The starting design was a 122-residue nanobody (VHH) modelled against the strands and adjoining loops of a STAS domain-containing protein from Amycolatopsis.

Target sequence: MSRPTKGTAVVKANGEVDLGTAPRLWDMLSQRLHGSGTTVIVNLSELEFFGATGVRVLERAQLLAEDRHTLLFVFPGECRSARRMLDLCDREALHVL

Starting nanobody: QVQLQESGGGLVQPGGSLRLSCAASGFTLGNHNLYWVRQAPGEGREWVSVIMVKNDKRYYADSVKGRFTIARDNVKNTLYLLMDSLKSDDTAVYYCAAIIISPDHRDLPVHWGQGTQVTVSS

Folding the sequences together gives this model.
């Protein structure tokens, strides 16, 4: 069993991330980014859909992470819409796994 | 068994240089995303630098940009942190970490080393 001992949190998103649901993803991320951890991983691998509004949430989350001195990783896994959207957008600041 | 072991820390004067090493066993470093974190006495933990496996991109915290370099040697299975122009604010225990994505892509365990002390003092 491996145990995160340096303040790592994983935020796993399910279902779809679109205009109507993006605020929920933001709420989940901001809650973890305001915590005391040094690393947050956004796991998008089980999403059914990830659209452009999701990228906006991730960009906003990255700015918050920088302000909180927290490292934010984005994991699209095998979610095709997440991989495609992250590839199409200019995400120089995003740490995509 | 996955293990990370840091070395290369020590006492150095301001303006000096050190190279930290992080030797990996039980997995191949080149297939994973790797990073350094530090913790100063009485302070919270702070990320320092990241090297991404997908595009080999390197990222640095603002506090170390231009002074620190992260590097990976896949032949030696070792991650490095080259530290130049050291300041007293760099005094900390430095830890390396690896994100090892589970085969089913459901877990993202992070493995940490034991840490190596860097002290910058005249």
């Amino acid at each position: 069993m491996s145990r995160p001992t340096k303040g790592t949190a994983v935020v796993k998103a399910n279902g779809e991330v679109d205009l109507g649901t993006a605020p929920r993803l933001w709420d989940m991320l901001s809650q973890r980014l305001h915590g005391s951890g040094t690393t947050v991983i956004v796991n998008l691998s089980e999403l059914e859909f990830f659209g452009a509004t999701g990228v906006r949430v991730l960009e906003r989350a990255q700015l918050l992470a920088e302000d909180r001195h927290t490292l934010l990783f984005v994991f699209p896994g095998e979610c095709r819409s997440a991989r495609r959207m992250l590839d199409l957008c200019d995400r120089e600041a995003l740490h995509v796994l | 068994q996955v293990q990370l072991q840091e070395s290369g820390g020590g006492l150095v004067q301001p303006g000096g240089s050190l190279r930290l090493s992080c030797a990996a066993s039980g997995f191949t470093l080149g297939n994973h995303n790797l990073y350094w974190v530090r913790q100063a006495p009485g302070e919270g933990r702070e990320w320092v630098s990241v090297i991404m496996v997908k595009n080999d991109k390197r990222y640095y915290a603002d506090s170390v940009k231009g002074r620190f370099t992260i590097a990976r040697d896949n032949v030696k299975n070792t991650l490095y942190l080259l530290m130049d122009s050291l300041k007293s604010d760099d005094t900390a225990v430095y830890y390396c970490a690896a994100i090892i994505i589970s085969p089913d892509h459901r877990d993202l365990p992070v493995h940490w080393g034991q840490g190596t002390q860097v002290t910058v003092s005249s």

All structures and effects described here came from computation, and none was measured at the bench. Numbering is sequential along each chain, with no antibody scheme applied.

The nanobody's Tyr35, Trp47, Val50 and Met52 covered a largely hydrophobic patch around target Leu71 and Phe73. From CDR3, Ile99, Ile101 and Leu108 extended that cover over target Leu97, Phe75 and Ile41. Binder Tyr35 also hydrogen-bonded to target Thr39, and binder Lys54 formed a salt bridge with target Asp87. Each mutant was made from, and compared with, the best design up to that point, called the parent sequence.

Changing Lys57 to Arg in CDR2 left predicted affinity about the same. The lysine had only grazed target Glu92, whereas arginine lay against it, and binder His105 gained a hydrogen bond to target Glu78. These additions brought no clear benefit, and the parent sequence stayed.

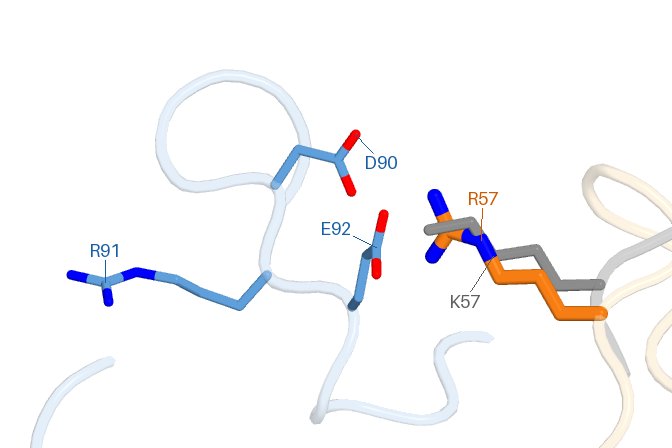
Lys57 to Arg, with the old side chain in gray, the new one in orange, and target Asp90, Arg91 and Glu92 in blue. Dashes in these pictures mark polar contacts in a single prediction; only those that persist from model to model count as bonds in the text.

His105 to Tyr, in CDR3, was also predicted to be neutral and was not kept. Histidine had lightly brushed target Ser45, Phe75, Gly77 and Glu78. Tyrosine settled against Phe75, but another aromatic contact there apparently added little.

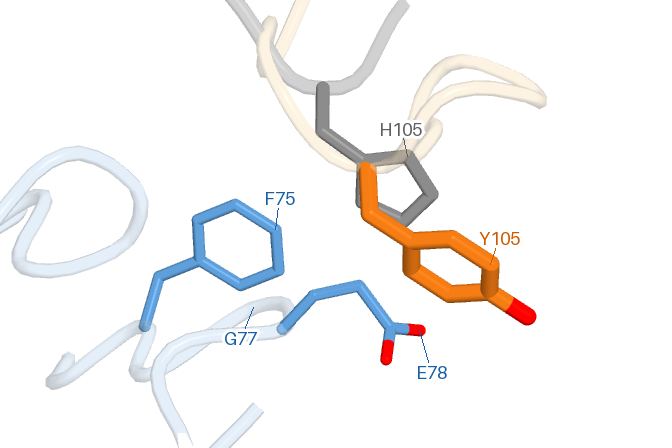
His105 to Tyr, with target Phe75, Gly77 and Glu78.

Ile101 to Asn with His111 to Gln, both in CDR3, gave a predicted loss. Ile101 had rested on target Phe75, while His111 had no lasting contact. The mutant could not be placed reliably on the target, so its contacts were unknown. Putting a polar amide beside a phenyl ring was a plausible cause, though the substitutions were not separated.

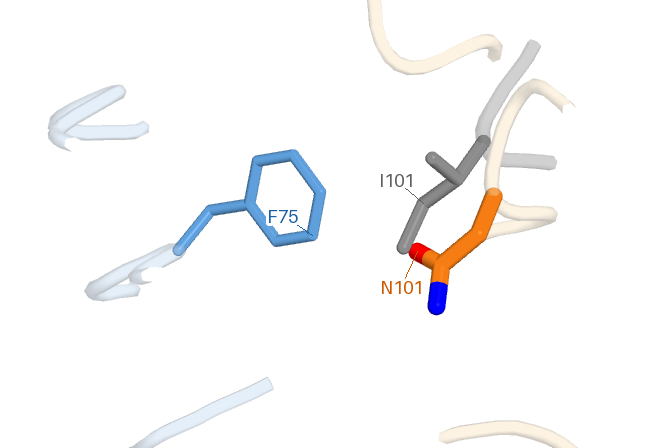
Ile101 to Asn, with target Phe75.

With Asn33 changed to Ala in CDR1, the nanobody was predicted to bind more tightly, and this mutant became the parent sequence. Asparagine had leaned on target Leu97, whereas alanine met Phe73. A small nonpolar group probably suited this hydrophobic neighbourhood better than an amide, which is costly to bury without hydrogen-bond partners.

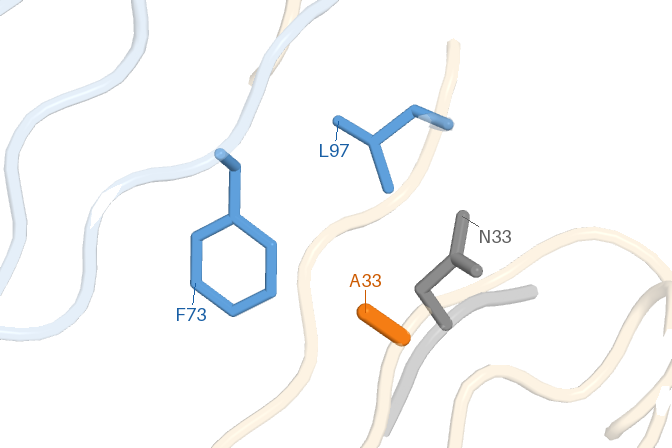
Asn33 to Ala, with target Phe73 and Leu97.

Ile99 to Thr, in CDR3, was expected to hurt binding and was dropped. In the parent sequence, isoleucine touched target Ile41, Phe73 and Leu97. Threonine held none of these contacts, and the nanobody shifted on the target. Both side chains are beta-branched, so the position seemed to need isoleucine's extra length and nonpolar surface.

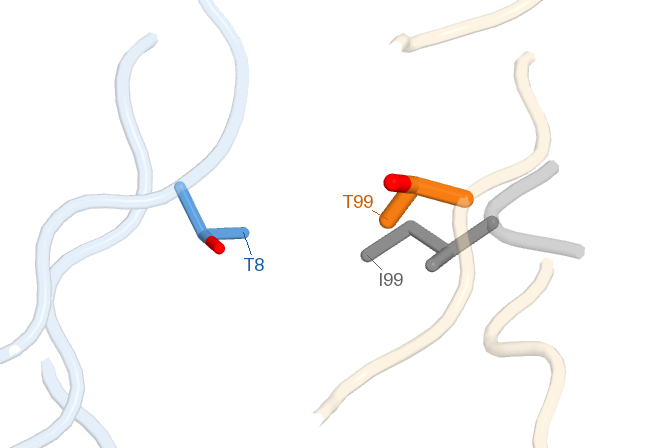
Ile99 to Thr, with target Thr8 and the old binder superimposed on the new pose.

Replacing Ile101 with Pro made no appreciable difference to predicted affinity, so isoleucine stayed. Proline preserved the contact with target Phe75, and binder His105 came to rest on that ring too. This tolerance suggested that nonpolar character mattered more at position 101 than exact shape.

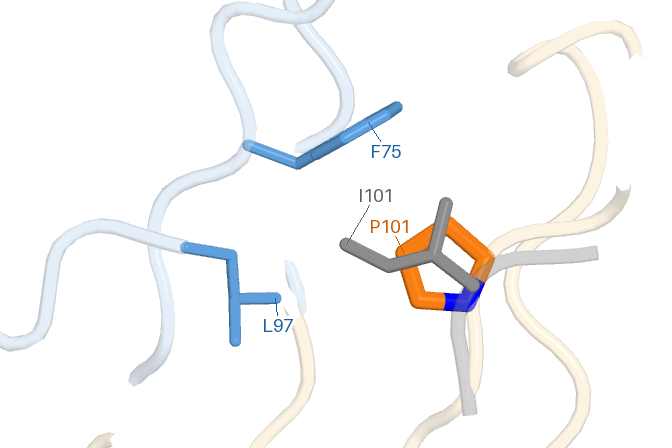
Ile101 to Pro, with target Phe75 and Leu97.

Leu108 to Val, in CDR3, produced a predicted gain and was carried forward. Both residues contacted target Ile41 and Phe75, and the new interactions appeared elsewhere. Binder Lys57 formed a salt bridge with target Glu92, binder His105 lay against target Glu78, and the backbone of binder Arg106 hydrogen-bonded to target Asn43. The shorter side chain may have let the loop seat more closely.

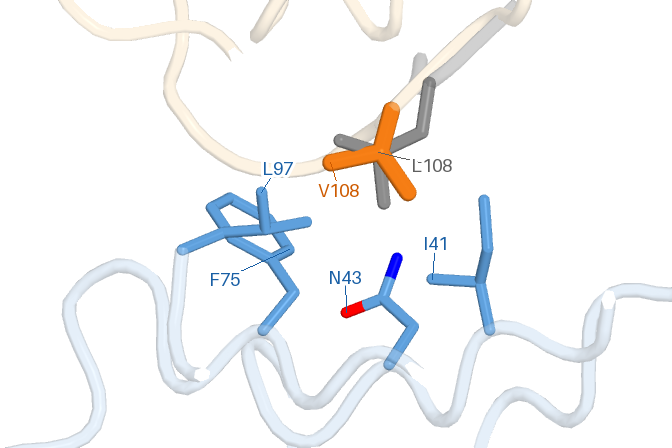
Leu108 to Val, with target Ile41, Asn43, Phe75 and Leu97.

A mutant combining Arg58 to Lys in CDR2 with His105 to Gly was predicted to bind about as well as the parent sequence, which was retained. Neither residue at position 58 engaged the target consistently. Glycine gave up histidine's contact and hydrogen bond with target Glu78 and only skimmed Ser45, Phe75 and Gly77, suggesting that this bond was worth little.

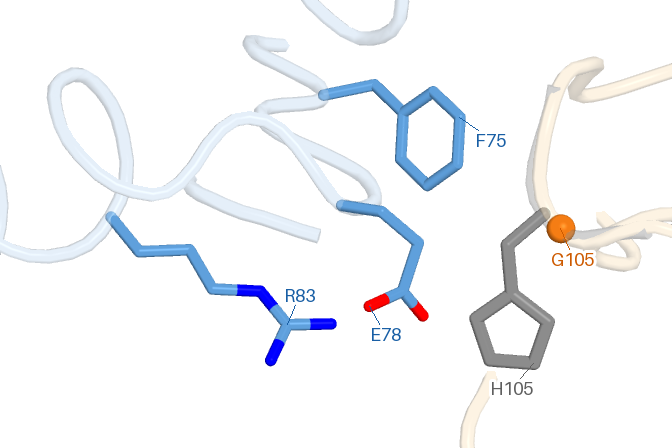
His105 to Gly, with target Phe75, Glu78 and Arg83.

After Leu29 to Val in CDR1 and Asn55 to Glu in CDR2, predicted affinity was higher, and both substitutions entered the parent sequence. Neither position had a persistent target contact before or after, and binder Ala33 lost its contact with target Phe73. The contacts did not explain this gain.

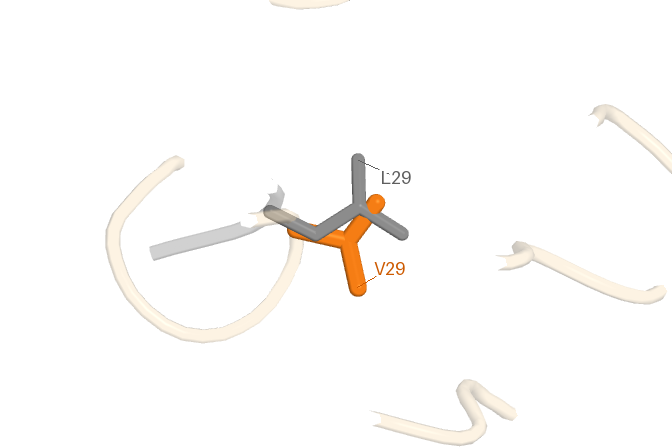
Leu29 to Val, with no target residue near enough to be shown.

Lys57 to Arg together with His105 to Lys was expected to help binding, and the pair was adopted. Where Lys57 had only just reached target Glu92 in the parent sequence, arginine lay along it and formed a salt bridge with target Asp90. Lys105 kept histidine's contact with target Glu78 and added a salt bridge to it. Pairing positive charges with these acidic loops was a likely source of the gain. Arg57 alone had been neutral, but in an earlier background, so the credit could not be assigned to either substitution.

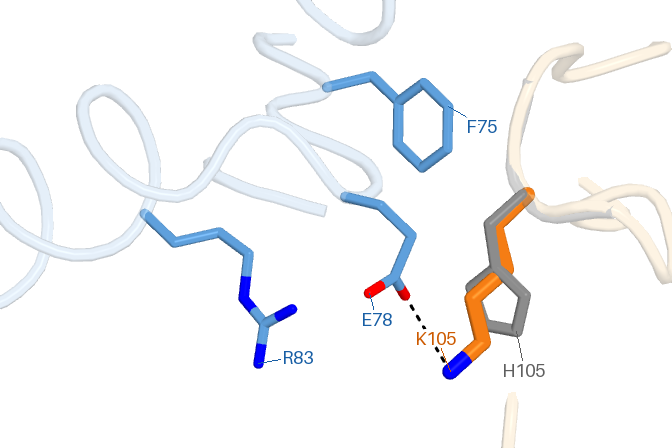
His105 to Lys, with target Phe75, Glu78 and Arg83.

Ile99 to Met with Val108 to Tyr caused a large predicted loss. Methionine added target Ile41 to the existing contacts with Phe73 and Leu97, while tyrosine kept Ile41 and Phe75 and hydrogen-bonded to target Asn43. However, the backbone of binder Arg106 lost its own bond to Asn43, and binder Val50 left target Leu71. Binder Lys105 also exchanged its close fit against target Glu78 for one against Phe75. The larger side chains may have disturbed the surrounding interface even as they gained contacts themselves.

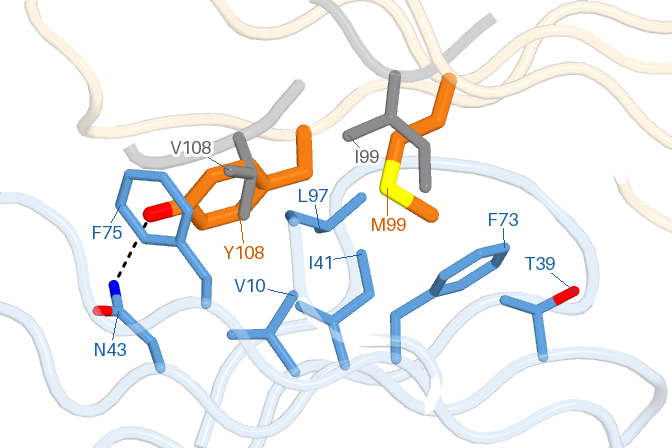
Val108 to Tyr and Ile99 to Met, with target residues including Ile41, Asn43, Phe73, Phe75 and Leu97.

Arg106 to Asn, in CDR3, left predicted binding essentially unchanged and was not adopted. The backbone hydrogen bond to target Asn43 survived, although the one to Ser45 did not. This position bonded through its main chain, which probably explained the tolerance for a different side chain.

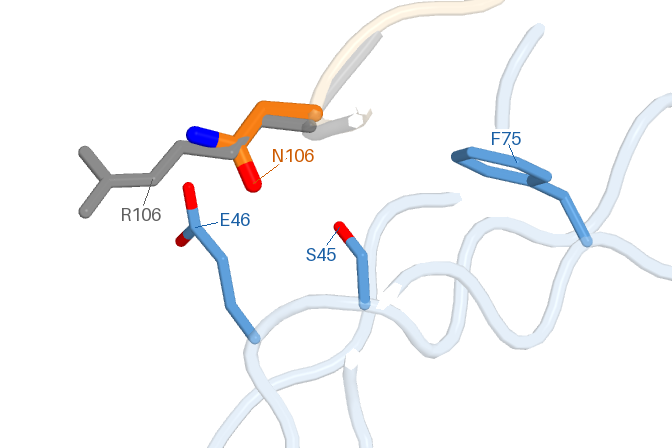
Arg106 to Asn, with target Ser45, Glu46 and Phe75.

Asp107 to Ala, in the same loop, brought neither a predicted gain nor a loss, and aspartate stayed. Its salt bridge with target Lys12 gave way to faint contacts with Asn43 and Phe75. Surface ion pairs often barely repay the cost of displacing water, which may have been the case here.

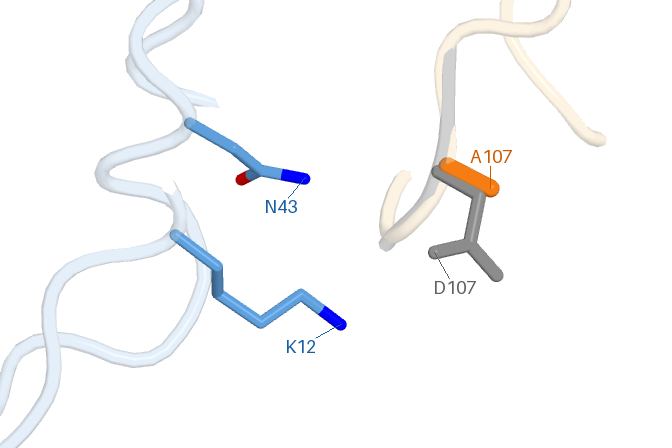
Asp107 to Ala, with target Lys12 and Asn43.

The mutant carrying Tyr35 to Ser in CDR1 and Arg106 to Tyr was predicted to bind far more weakly. In the parent sequence, Tyr35 covered target Leu71 and Phe73 and hydrogen-bonded to Thr39, while the Arg106 backbone bonded to target Asn43 and Ser45. The mutant yielded no trustworthy model of the complex. Removal of the ring at position 35 was a plausible cause, but an effect of Tyr106 could not be excluded.

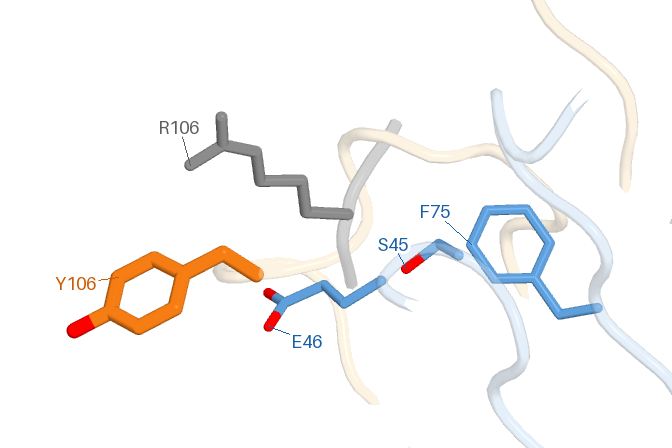
Arg106 to Tyr, with target Ser45, Glu46 and Phe75 and the mutant superimposed on the earlier design's pose.

For Tyr35 to Ile with Val108 to Leu, predicted affinity was much lower. Isoleucine still reached target Leu71 and Phe73 but could not hydrogen-bond to Thr39. Leucine added target Leu97 to valine's contacts and binder Ile99 gained target Ile41, yet binder Lys54 and Arg57 both lost their salt bridges to target Asp90. Leucine had already fared worse than valine at position 108, so both substitutions may have contributed.

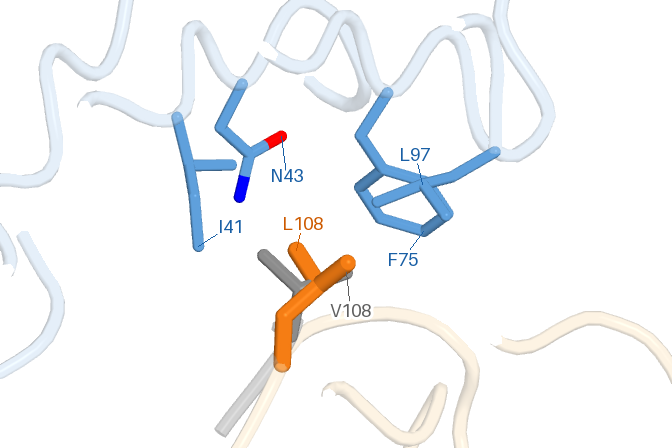
Val108 to Leu, with target Ile41, Asn43, Phe75 and Leu97.

Val50 to Thr in CDR2, combined with Asp107 to Asn, was expected to hurt binding severely. Threonine kept valine's contact with target Phe73 but lost Leu71, and binder Trp47 parted from target Thr70. Asn107 replaced the salt bridge to target Lys12 with glancing contacts. Since alanine had removed that bridge without evident cost, the hydroxyl introduced into the hydrophobic patch at position 50 was the likelier cause.

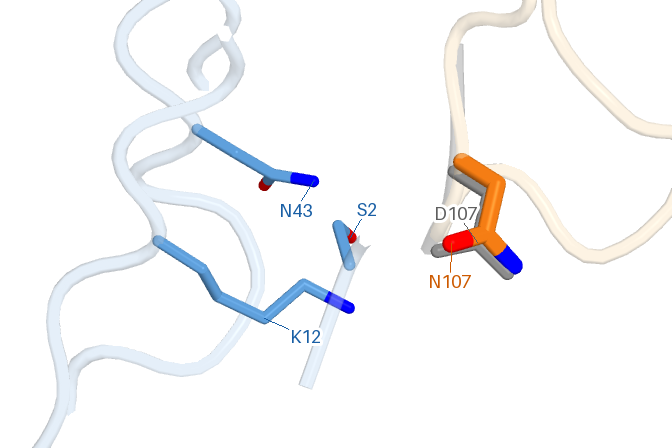
Asp107 to Asn, with target Ser2, Lys12 and Asn43.

Met52 to Gly in CDR2 with Lys105 to Asp led to a large predicted loss. Methionine had spanned target Phe73, His95, Val96 and Leu97, and glycine held none of them. The nanobody shifted, and Asp105 paired with target Lys12 instead of Glu78, close to the like-charged Glu46. Binder Arg57 approached target Arg91, both salt bridges to target Asp90 broke, and binder Trp47 left target Thr70. Lost hydrophobic contact and charge repulsion could each have played a part.

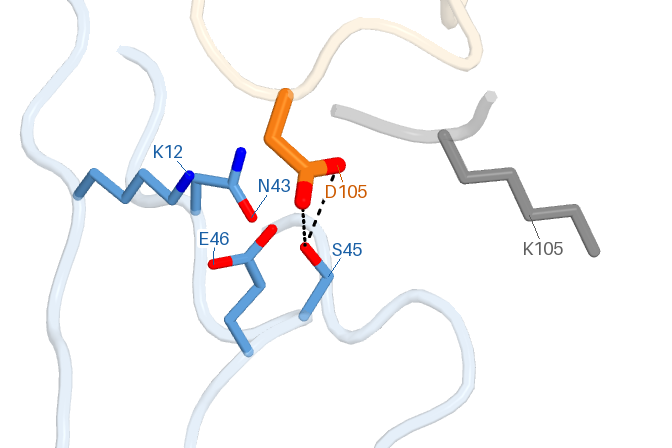
Lys105 to Asp, with target Lys12, Asn43, Ser45 and Glu46 and the old binder superimposed on the new pose.

The best design overall carried Leu29 to Val, Asn33 to Ala, Asn55 to Glu, Lys57 to Arg, His105 to Lys and Leu108 to Val. It was predicted to bind far more tightly than the starting design, and its interface was modelled with confidence.

Final nanobody: QVQLQESGGGLVQPGGSLRLSCAASGFTVGNHALYWVRQAPGEGREWVSVIMVKEDRRYYADSVKGRFTIARDNVKNTLYLLMDSLKSDDTAVYYCAAIIISPDKRDVPVHWGQGTQVTVSS

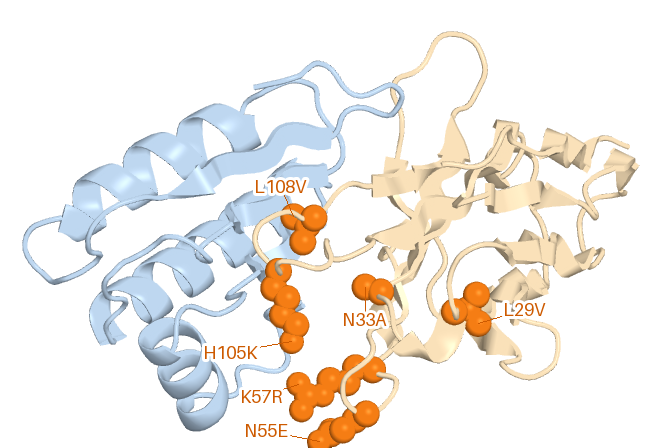
The whole final complex, with the target in pale blue, the binder in pale orange and the side chains that differ from the start as orange spheres.

The predictions favored a close-fitting nonpolar surface over target Ile41, Leu71, Phe73, Phe75 and Leu97. On the binder, this meant Tyr35 with its hydrogen bond to target Thr39, hydrophobic Trp47, Val50, Met52 and Ile99, isoleucine or proline at 101, and compact residues at 33 and 108, namely alanine and valine. Around that core, they favored positive charges facing the acidic loops, with binder Lys54 and Arg57 at target Asp90 and binder Lys105 at target Glu78. Binder positions 106 and 107 each tolerated a different side chain. Although several losses came from paired substitutions, the predictions argued against polar or truncated replacements in the core, extra bulk at 99 and 108, and a negative charge at 105.